The binder covered a surface of a MaoC domain-containing protein from Mycobacteriales where strands carrying basic and hydrophobic side chains meet loops and helices bearing proline and aromatic rings. All structures and binding effects described here were computed, not measured.

Target sequence: MKVIGSVDEAVATIGEELGVSRWVEIDQTRIDEFADVTMDHQWIHVDVEKAKAESPYGATIAHGFLTISLIPGVSKDNYRVQNAKLGINYGLNKVRFLSPVKVGSRIRVRSQLADATPVGEDAVNLTVRHTVEIDGVDKPAAVAELIARFVF

Starting minibinder, 71 residues: NEEVRKMLQEMIDDAKEFLAENPEFSSMDVLFMLNGKRYALIVDVKTGKNTVLAEGIEYSIEDFLKLIASQ

Structure prediction before any mutation:
Amino acid sequence: MKVIGSVDEAVATIGEELGVSRWVEIDQTRIDEFADVTMDHQWIHVDVEKAKAESPYGATIAHGFLTISLIPGVSKDNYRVQNAKLGINYGLNKVRFLSPVKVGSRIRVRSQLADATPVGEDAVNLTVRHTVEIDGVDKPAAVAELIARFVF
Amino acid sequence: NEEVRKMLQEMIDDAKEFLAENPEFSSMDVLFMLNGKRYALIVDVKTGKNTVLAEGIEYSIEDFLKLIASQ
Repeated sequence: MKVIGSVDEAVATIGEELGVSRWVEIDQTRIDEFADVTMDHQWIHVDVEKAKAESPYGATIAHGFLTISLIPGVSKDNYRVQNAKLGINYGLNKVRFLSPVKVGSRIRVRSQLADATPVGEDAVNLTVRHTVEIDGVDKPAAVAELIARFVF
Repeated sequence: NEEVRKMLQEMIDDAKEFLAENPEFSSMDVLFMLNGKRYALIVDVKTGKNTVLAEGIEYSIEDFLKLIASQ
């Protein structure tokens, strides 16, 4: 876990790996629940028998957005910003999916500080690049840049 | 047909651009749908191989185009 306590420290940390999460299993129950809450029941995610027969991967796969949506929670202990008065979730830059998360896979999030841009005297925009890794697979599931602003 | 070939080439070019900007990765999958069926284009810049995965079977681009032309 990396700790960032100031604008100067954030800038000094650019390019560093901030942390790596624990492994989390993605089972069919989690995929089905995400389908329900997002109203996305495309057969490749929820129809086990059809996916076995017709999916390019021979199994159901997680929604790409489930993978992205897990990043904040799974990576929550990868780094911490101390001494901030305010933290703002600003958005995302690039998101790219590189391979599917098949049901039963384990994923983890590797977080790297891609950029830190000072804003005025006491604030910084952090661009954190998260790589969602799949246990036993060389290709990551996704790469995503998340942007947060912190005011010290 | 030529429209599908052009679509696959555009997907390959876009994937290659991403992989060039992110050299720690050498391969990626691009999921797509054609005529109600789902496929995965696999782009690998380390080997130079581009393939399409269809119902668990991996095809060269040329063999995939023959497959869909026969359907």

Each step applied edits to the template, meaning the best binder so far, which at first was the starting design.

## Step 1

Changing aspartate 14 to leucine, glutamate 24 to phenylalanine and leucine 31 to phenylalanine was predicted to hurt binding severely. No reliable complex emerged, but removing the acids that paired with target Arg96 and Arg129 plausibly contributed, as might extra bulk against target Tyr57.

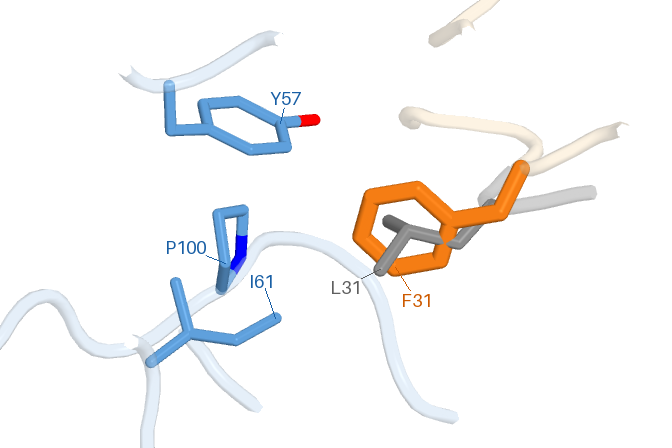
Leucine 31 to phenylalanine near target Tyr57, Ile61 and Pro100, with the old side chain gray, the new orange and target residues blue. Only one of the repeated predictions is pictured each time, with dashes for its possible hydrogen bonds; the text goes by what most predictions agree on, which may be fewer bonds.

## Step 2

For predicted binding, aspartate 14 to glutamate, phenylalanine 25 to methionine and serine 27 to glycine were harmful. Glu14 lost the salt bridge to target Arg96 despite keeping its charge. Met25 no longer reached target Thr131 or Val143, and Gly27 only grazed target Lys139.

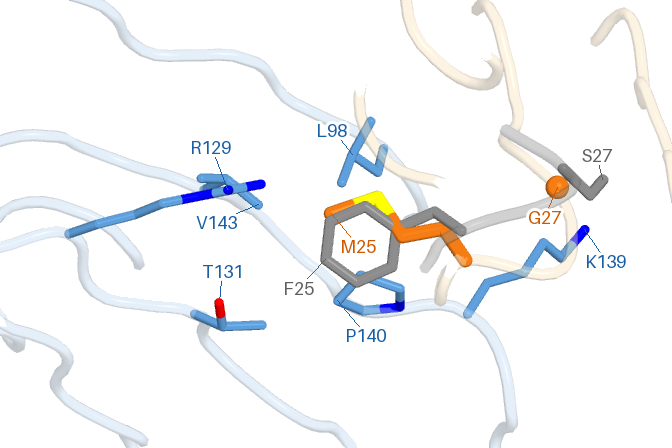
Phenylalanine 25 to methionine and serine 27 to glycine, with target Leu98, Lys139 and Pro140.

## Step 3

Taken together, alanine 15 to asparagine, serine 27 to lysine and tyrosine 39 to glycine appeared to disfavor modelled binding. Asn15 hydrogen-bonded to target Arg96 and Lys27 paired with target Asp138, but binder Asp14 lost its salt bridge. Glycine may also have destabilized the binder's second strand.

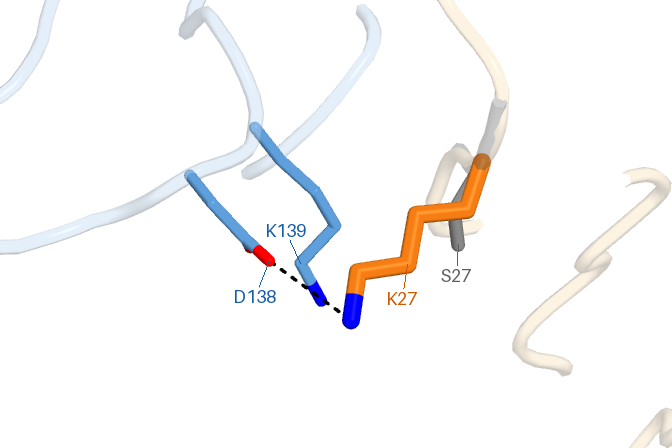
Serine 27 to lysine beside target Asp138 and Lys139.

## Step 4

Phenylalanine 18 to methionine and phenylalanine 25 to methionine weakened predicted binding. Both rings had rested against target Leu98. The variant's placement was uncertain, but flexible chains may cover that hydrophobic patch less well than flat rings.

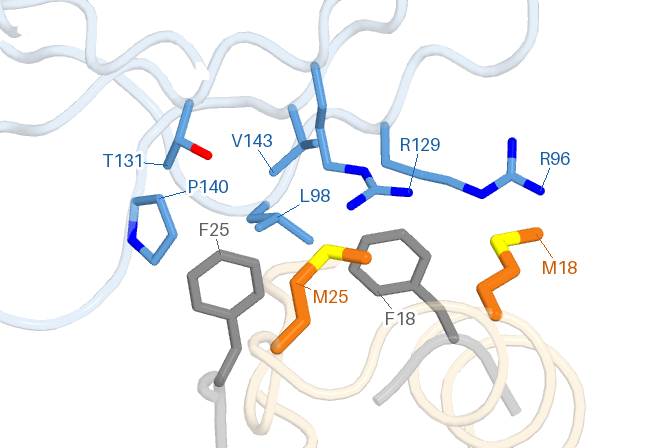
Phenylalanines 18 and 25 to methionine, with target Arg96, Leu98 and Val143.

## Step 5

With phenylalanine 18 to leucine and alanine 40 to glycine, computed binding came out far weaker than for the template. No dependable pose was found. Both edits removed nonpolar surface, which had met target Arg96 and Leu98 from position 18 and target Pro56 and Tyr57 from position 40.

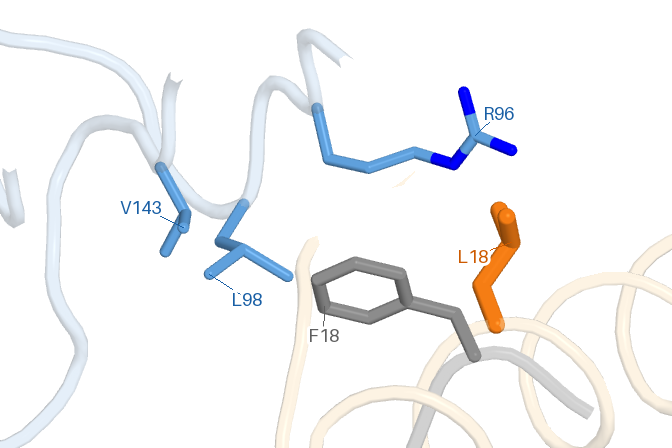
Phenylalanine 18 to leucine near target Arg96, Leu98 and Val143.

## Step 6

In the presence of glutamate 21 to leucine, glutamate 24 to lysine and aspartate 29 to glutamate, predicted binding appeared greatly diminished. The original acids had paired with target Lys94, Arg129 and Lys139, respectively. The new geometry was unresolved, but deleting, reversing and displacing those charges probably spoiled the match.

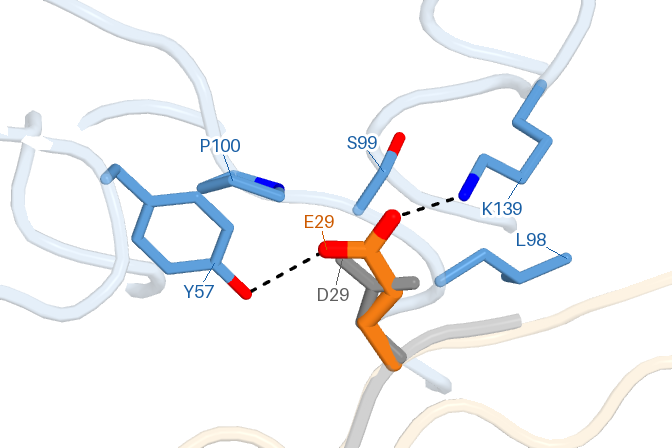
Aspartate 29 to glutamate among target Tyr57, Leu98 and Lys139.

## Step 7

Changing leucine 53 to glutamine and glutamate 55 to aspartate hurt predicted binding badly. The binder could not be placed reliably. A polar amide may have suited target Pro56 and Tyr57 poorly, while aspartate offered less reach toward target Glu54.

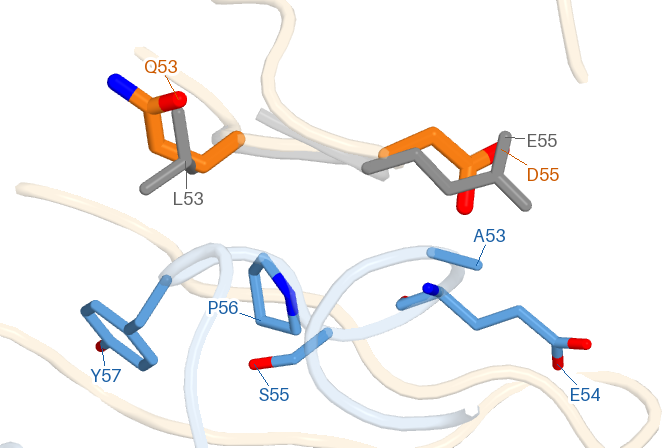
Leucine 53 to glutamine and glutamate 55 to aspartate, with target Glu54, Pro56 and Tyr57.

## Step 8

For modelled binding, tyrosine 39 to tryptophan and glutamate 55 to tryptophan were detrimental. Position 39 still brushed target Pro56 and position 55 still lay against target Glu54, so the contacts did not explain the decline.

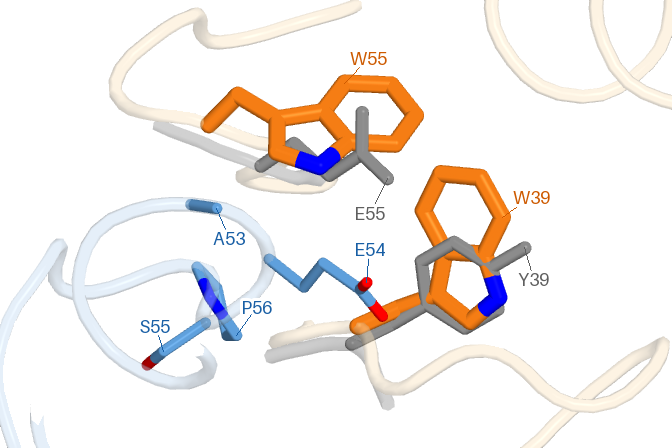
Tyrosine 39 and glutamate 55 to tryptophan, near target Glu54 and Pro56.

## Step 9

As a pair, aspartate 29 to phenylalanine and alanine 40 to leucine appeared to disfavor predicted binding strongly. No trustworthy complex resulted. Phenylalanine could reproduce neither the hydrogen bond to target Tyr57 nor the salt bridge to target Lys139, and leucine may have crowded target Pro56.

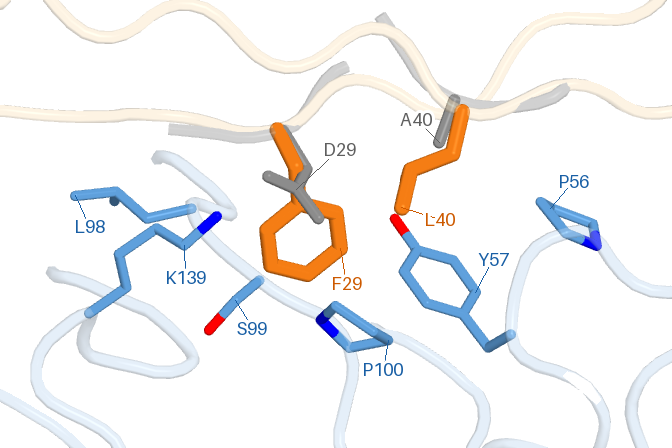
Aspartate 29 to phenylalanine and alanine 40 to leucine, overlaid on the template's pose near target Pro56, Tyr57 and Lys139.

## Step 10

Aspartate 14 to lysine, asparagine 22 to glutamine and alanine 40 to leucine sharply weakened computed binding. The pose was again uncertain. Lys14 may have repelled target Arg96, Gln22 may have disturbed the hydrogen bond to target Arg129, and Leu40 again risked crowding.

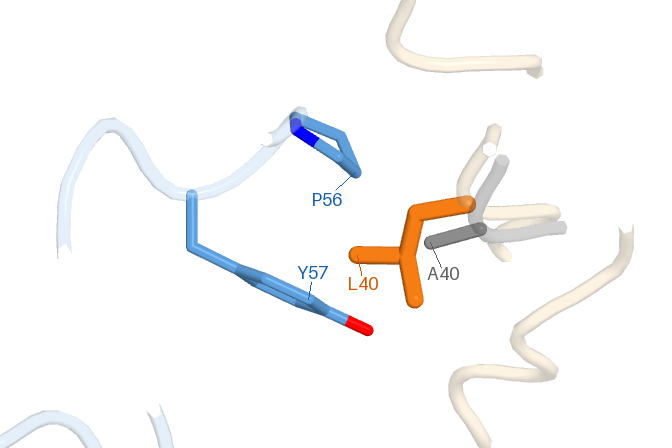
Alanine 40 to leucine beside target Pro56 and Tyr57.

## Step 11

With phenylalanine 25 to valine and glutamate 55 to histidine, predicted binding came out weaker than for the template. Like methionine, valine retained target Leu98 and Pro140 but missed Thr131 and Val143. His55 only skimmed target residues 53 to 56.

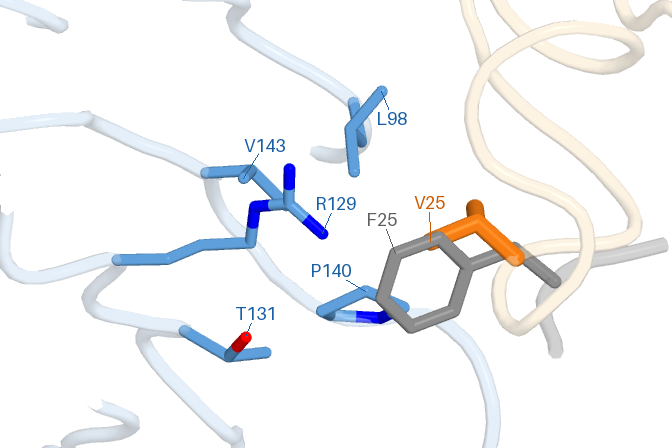
Phenylalanine 25 to valine among target Leu98, Thr131, Pro140 and Val143.

## Step 12

In the presence of phenylalanine 18 to tryptophan and arginine 38 to tyrosine, predicted binding appeared greatly enhanced. Trp18 kept target Arg96 and Leu98 and extended to Val143. Tyr38 preserved the hydrogen bond to target Gln42 and the packing against Trp43 and Ile44, while adding Pro56. Binder Leu31 shifted from target Tyr57 to Ile44.

Both rings plausibly buried more nonpolar surface without sacrificing their existing partners, although neither edit was tested alone. Both were carried into the new template.

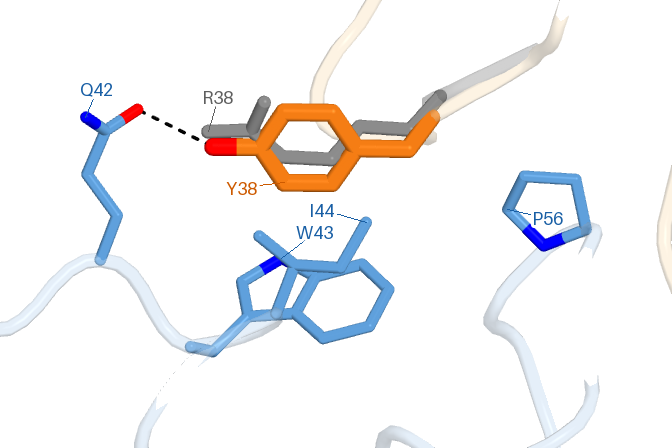
Arginine 38 to tyrosine among target Gln42, Trp43, Ile44 and Pro56.

## Step 13

Changing aspartate 14 to glutamine, tyrosine 39 to lysine and glutamate 55 to isoleucine was predicted to hurt binding. Neutral Gln14 kept only a glancing contact with target Arg96. The other positions retained their contacts, making the lost salt bridge a plausible cause.

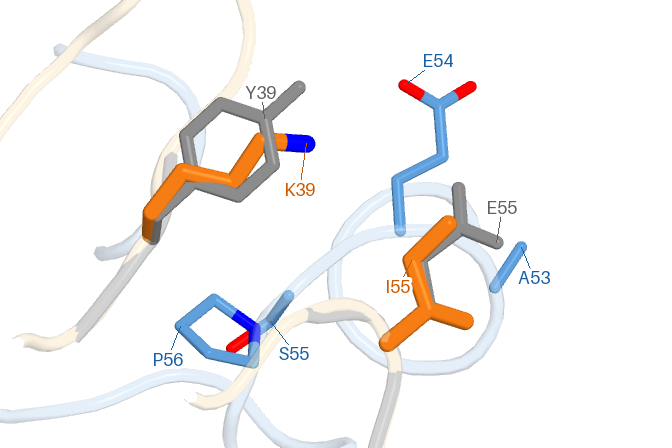
Tyrosine 39 to lysine and glutamate 55 to isoleucine, near target Glu54 and Pro56.

## Step 14

For computed binding, leucine 53 to alanine and glutamate 55 to arginine were harmful. Arg55 remained against target Glu54, whereas Ala53 lost target Tyr57 and scarcely reached Pro56, suggesting that a methyl group was too small there.

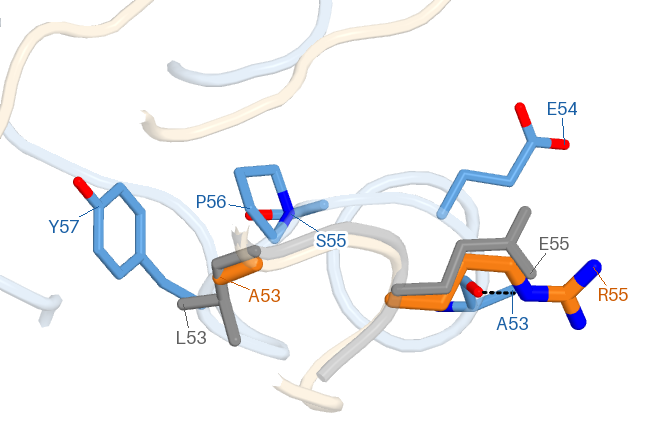
Leucine 53 to alanine and glutamate 55 to arginine, with target Glu54, Pro56 and Tyr57.

## Step 15

Taken together, aspartate 29 to tyrosine, glycine 36 to valine and glycine 56 to glutamine appeared to disfavor modelled binding strongly. Tyr29 packed broadly and kept its backbone bond to target Leu98, but lost the polar links to target Tyr57 and Lys139. Val36 made a backbone hydrogen bond with target Trp43, and Gln56 added packing. These gains perhaps could not offset the missing carboxylate or strain from replacing loop glycines.

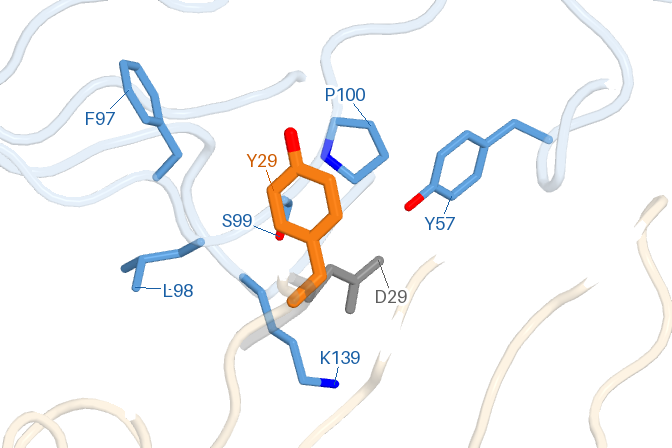
Aspartate 29 to tyrosine among target Tyr57, Leu98, Pro100 and Lys139.

## Step 16

Methionine 11 to lysine, phenylalanine 25 to tyrosine and glutamate 55 to lysine improved predicted binding, and all entered the template. The contacts did not show why: Lys11 had no stable partner, Tyr25 kept target Leu98, Pro140 and Val143, and Lys55 stayed against target Glu54. Relief of repulsion with that glutamate was possible, although other variants lacking the acid at 55, including one with arginine, had fared worse alongside different edits.

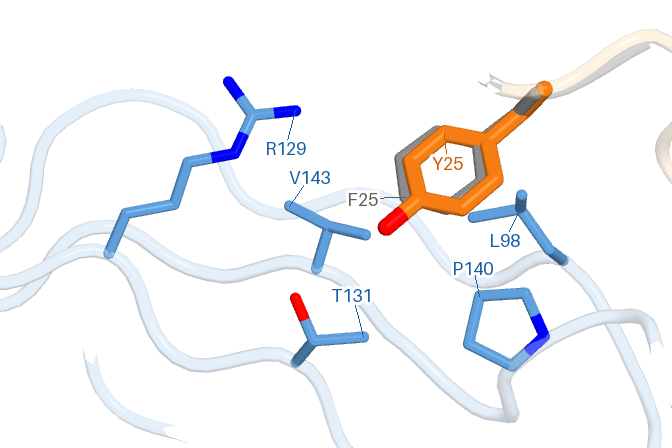
Phenylalanine 25 to tyrosine near target Leu98, Pro140 and Val143.

## Step 17

With glutamate 21 to lysine and methionine 28 to phenylalanine, predicted binding came out far weaker than for the template. Lys21 lost a marginal contact with target Lys94. Phe28 still met target Arg96 and Leu98, but binder Tyr25 lost target Leu98 and Val143, as though displaced by the new ring.

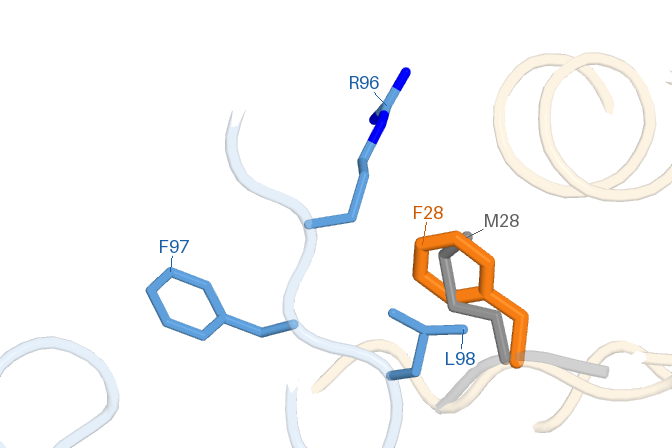
Methionine 28 to phenylalanine beside target Arg96, Phe97 and Leu98.

## Step 18

In the presence of glutamate 24 to tryptophan and methionine 28 to tyrosine, modelled binding appeared diminished. Tyr28 hydrogen-bonded to target Arg96, but Trp24 forfeited the salt bridge to target Arg129. Binder Tyr25 again lost target Leu98 and Val143, consistent with crowding by a ring at 28.

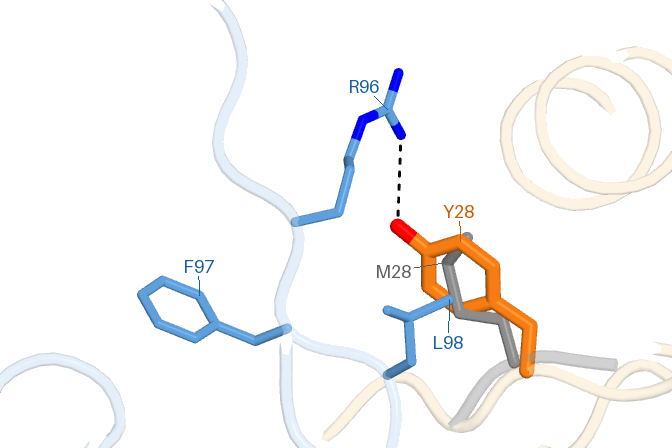
Methionine 28 to tyrosine beside target Arg96, Phe97 and Leu98.

## Step 19

Changing leucine 53 to phenylalanine, alanine 54 to asparagine and lysine 55 to isoleucine hurt predicted binding severely. Phe53 lost target Tyr57, while Asn54 made only faint contacts and Ile55 stayed against target Glu54. Hydrogen bonds from binder Asp29 to target Tyr57 and binder Gly56 to target Pro56 also vanished, suggesting a poorer fit along this target loop.

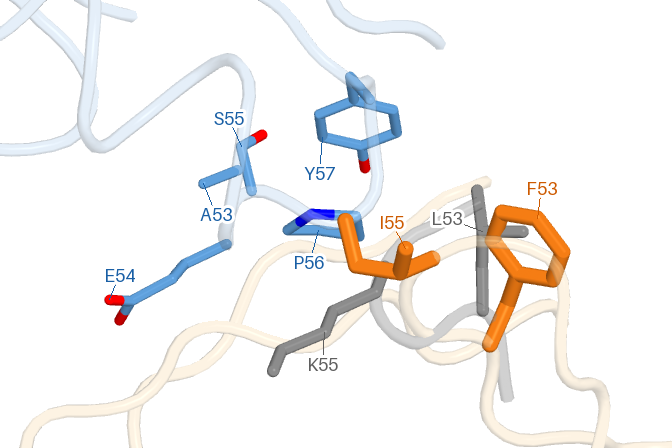
Leucine 53 to phenylalanine and lysine 55 to isoleucine, with target Glu54, Pro56 and Tyr57.

## The resulting design

The best design was the template from step 16, which carried Lys11, Trp18, Tyr25, Tyr38 and Lys55. It was predicted to bind far better than the starting design, and its interface was modelled with confidence.

Final sequence: NEEVRKMLQEKIDDAKEWLAENPEYSSMDVLFMLNGKYYALIVDVKTGKNTVLAKGIEYSIEDFLKLIASQ

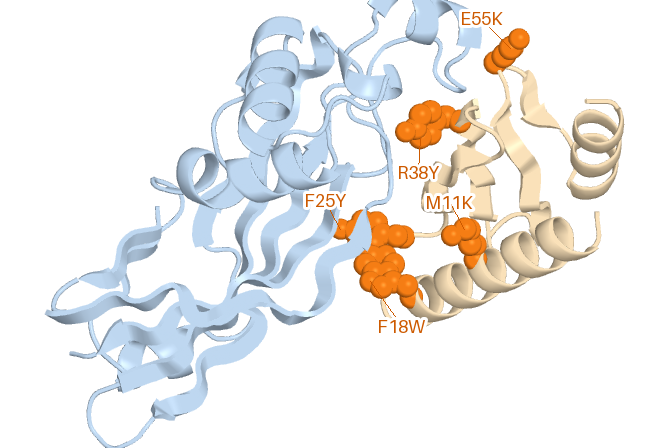
The final complex, with the target pale blue, the binder pale orange and side chains that differ from the start as orange spheres.

The predictions favored aromatic side chains at binder positions 18 and 25, over target Leu98 and Val143, and a tyrosine at 38 that combined packing with a hydrogen bond to target Gln42. They also favored keeping binder Asp14, Asp29 and Glu24 opposite target Arg96, Lys139 and Arg129, respectively. Around target Pro56 and Tyr57, the preferred binder had a small alanine at 40, a medium-sized leucine at 53 and a backbone hydrogen bond from Gly56, with Lys55 nearby against target Glu54.

Predicted binding fell in variants that removed or lengthened those acids, traded the rings at 18 or 25 for nonaromatic chains, altered positions 40 or 53, or replaced the flexible Met28 with a ring. Because edits always came in groups, these preferences remained inferences. Overall, the predictions favored added aromatic packing where it left the main polar contacts and the neighboring rings in place.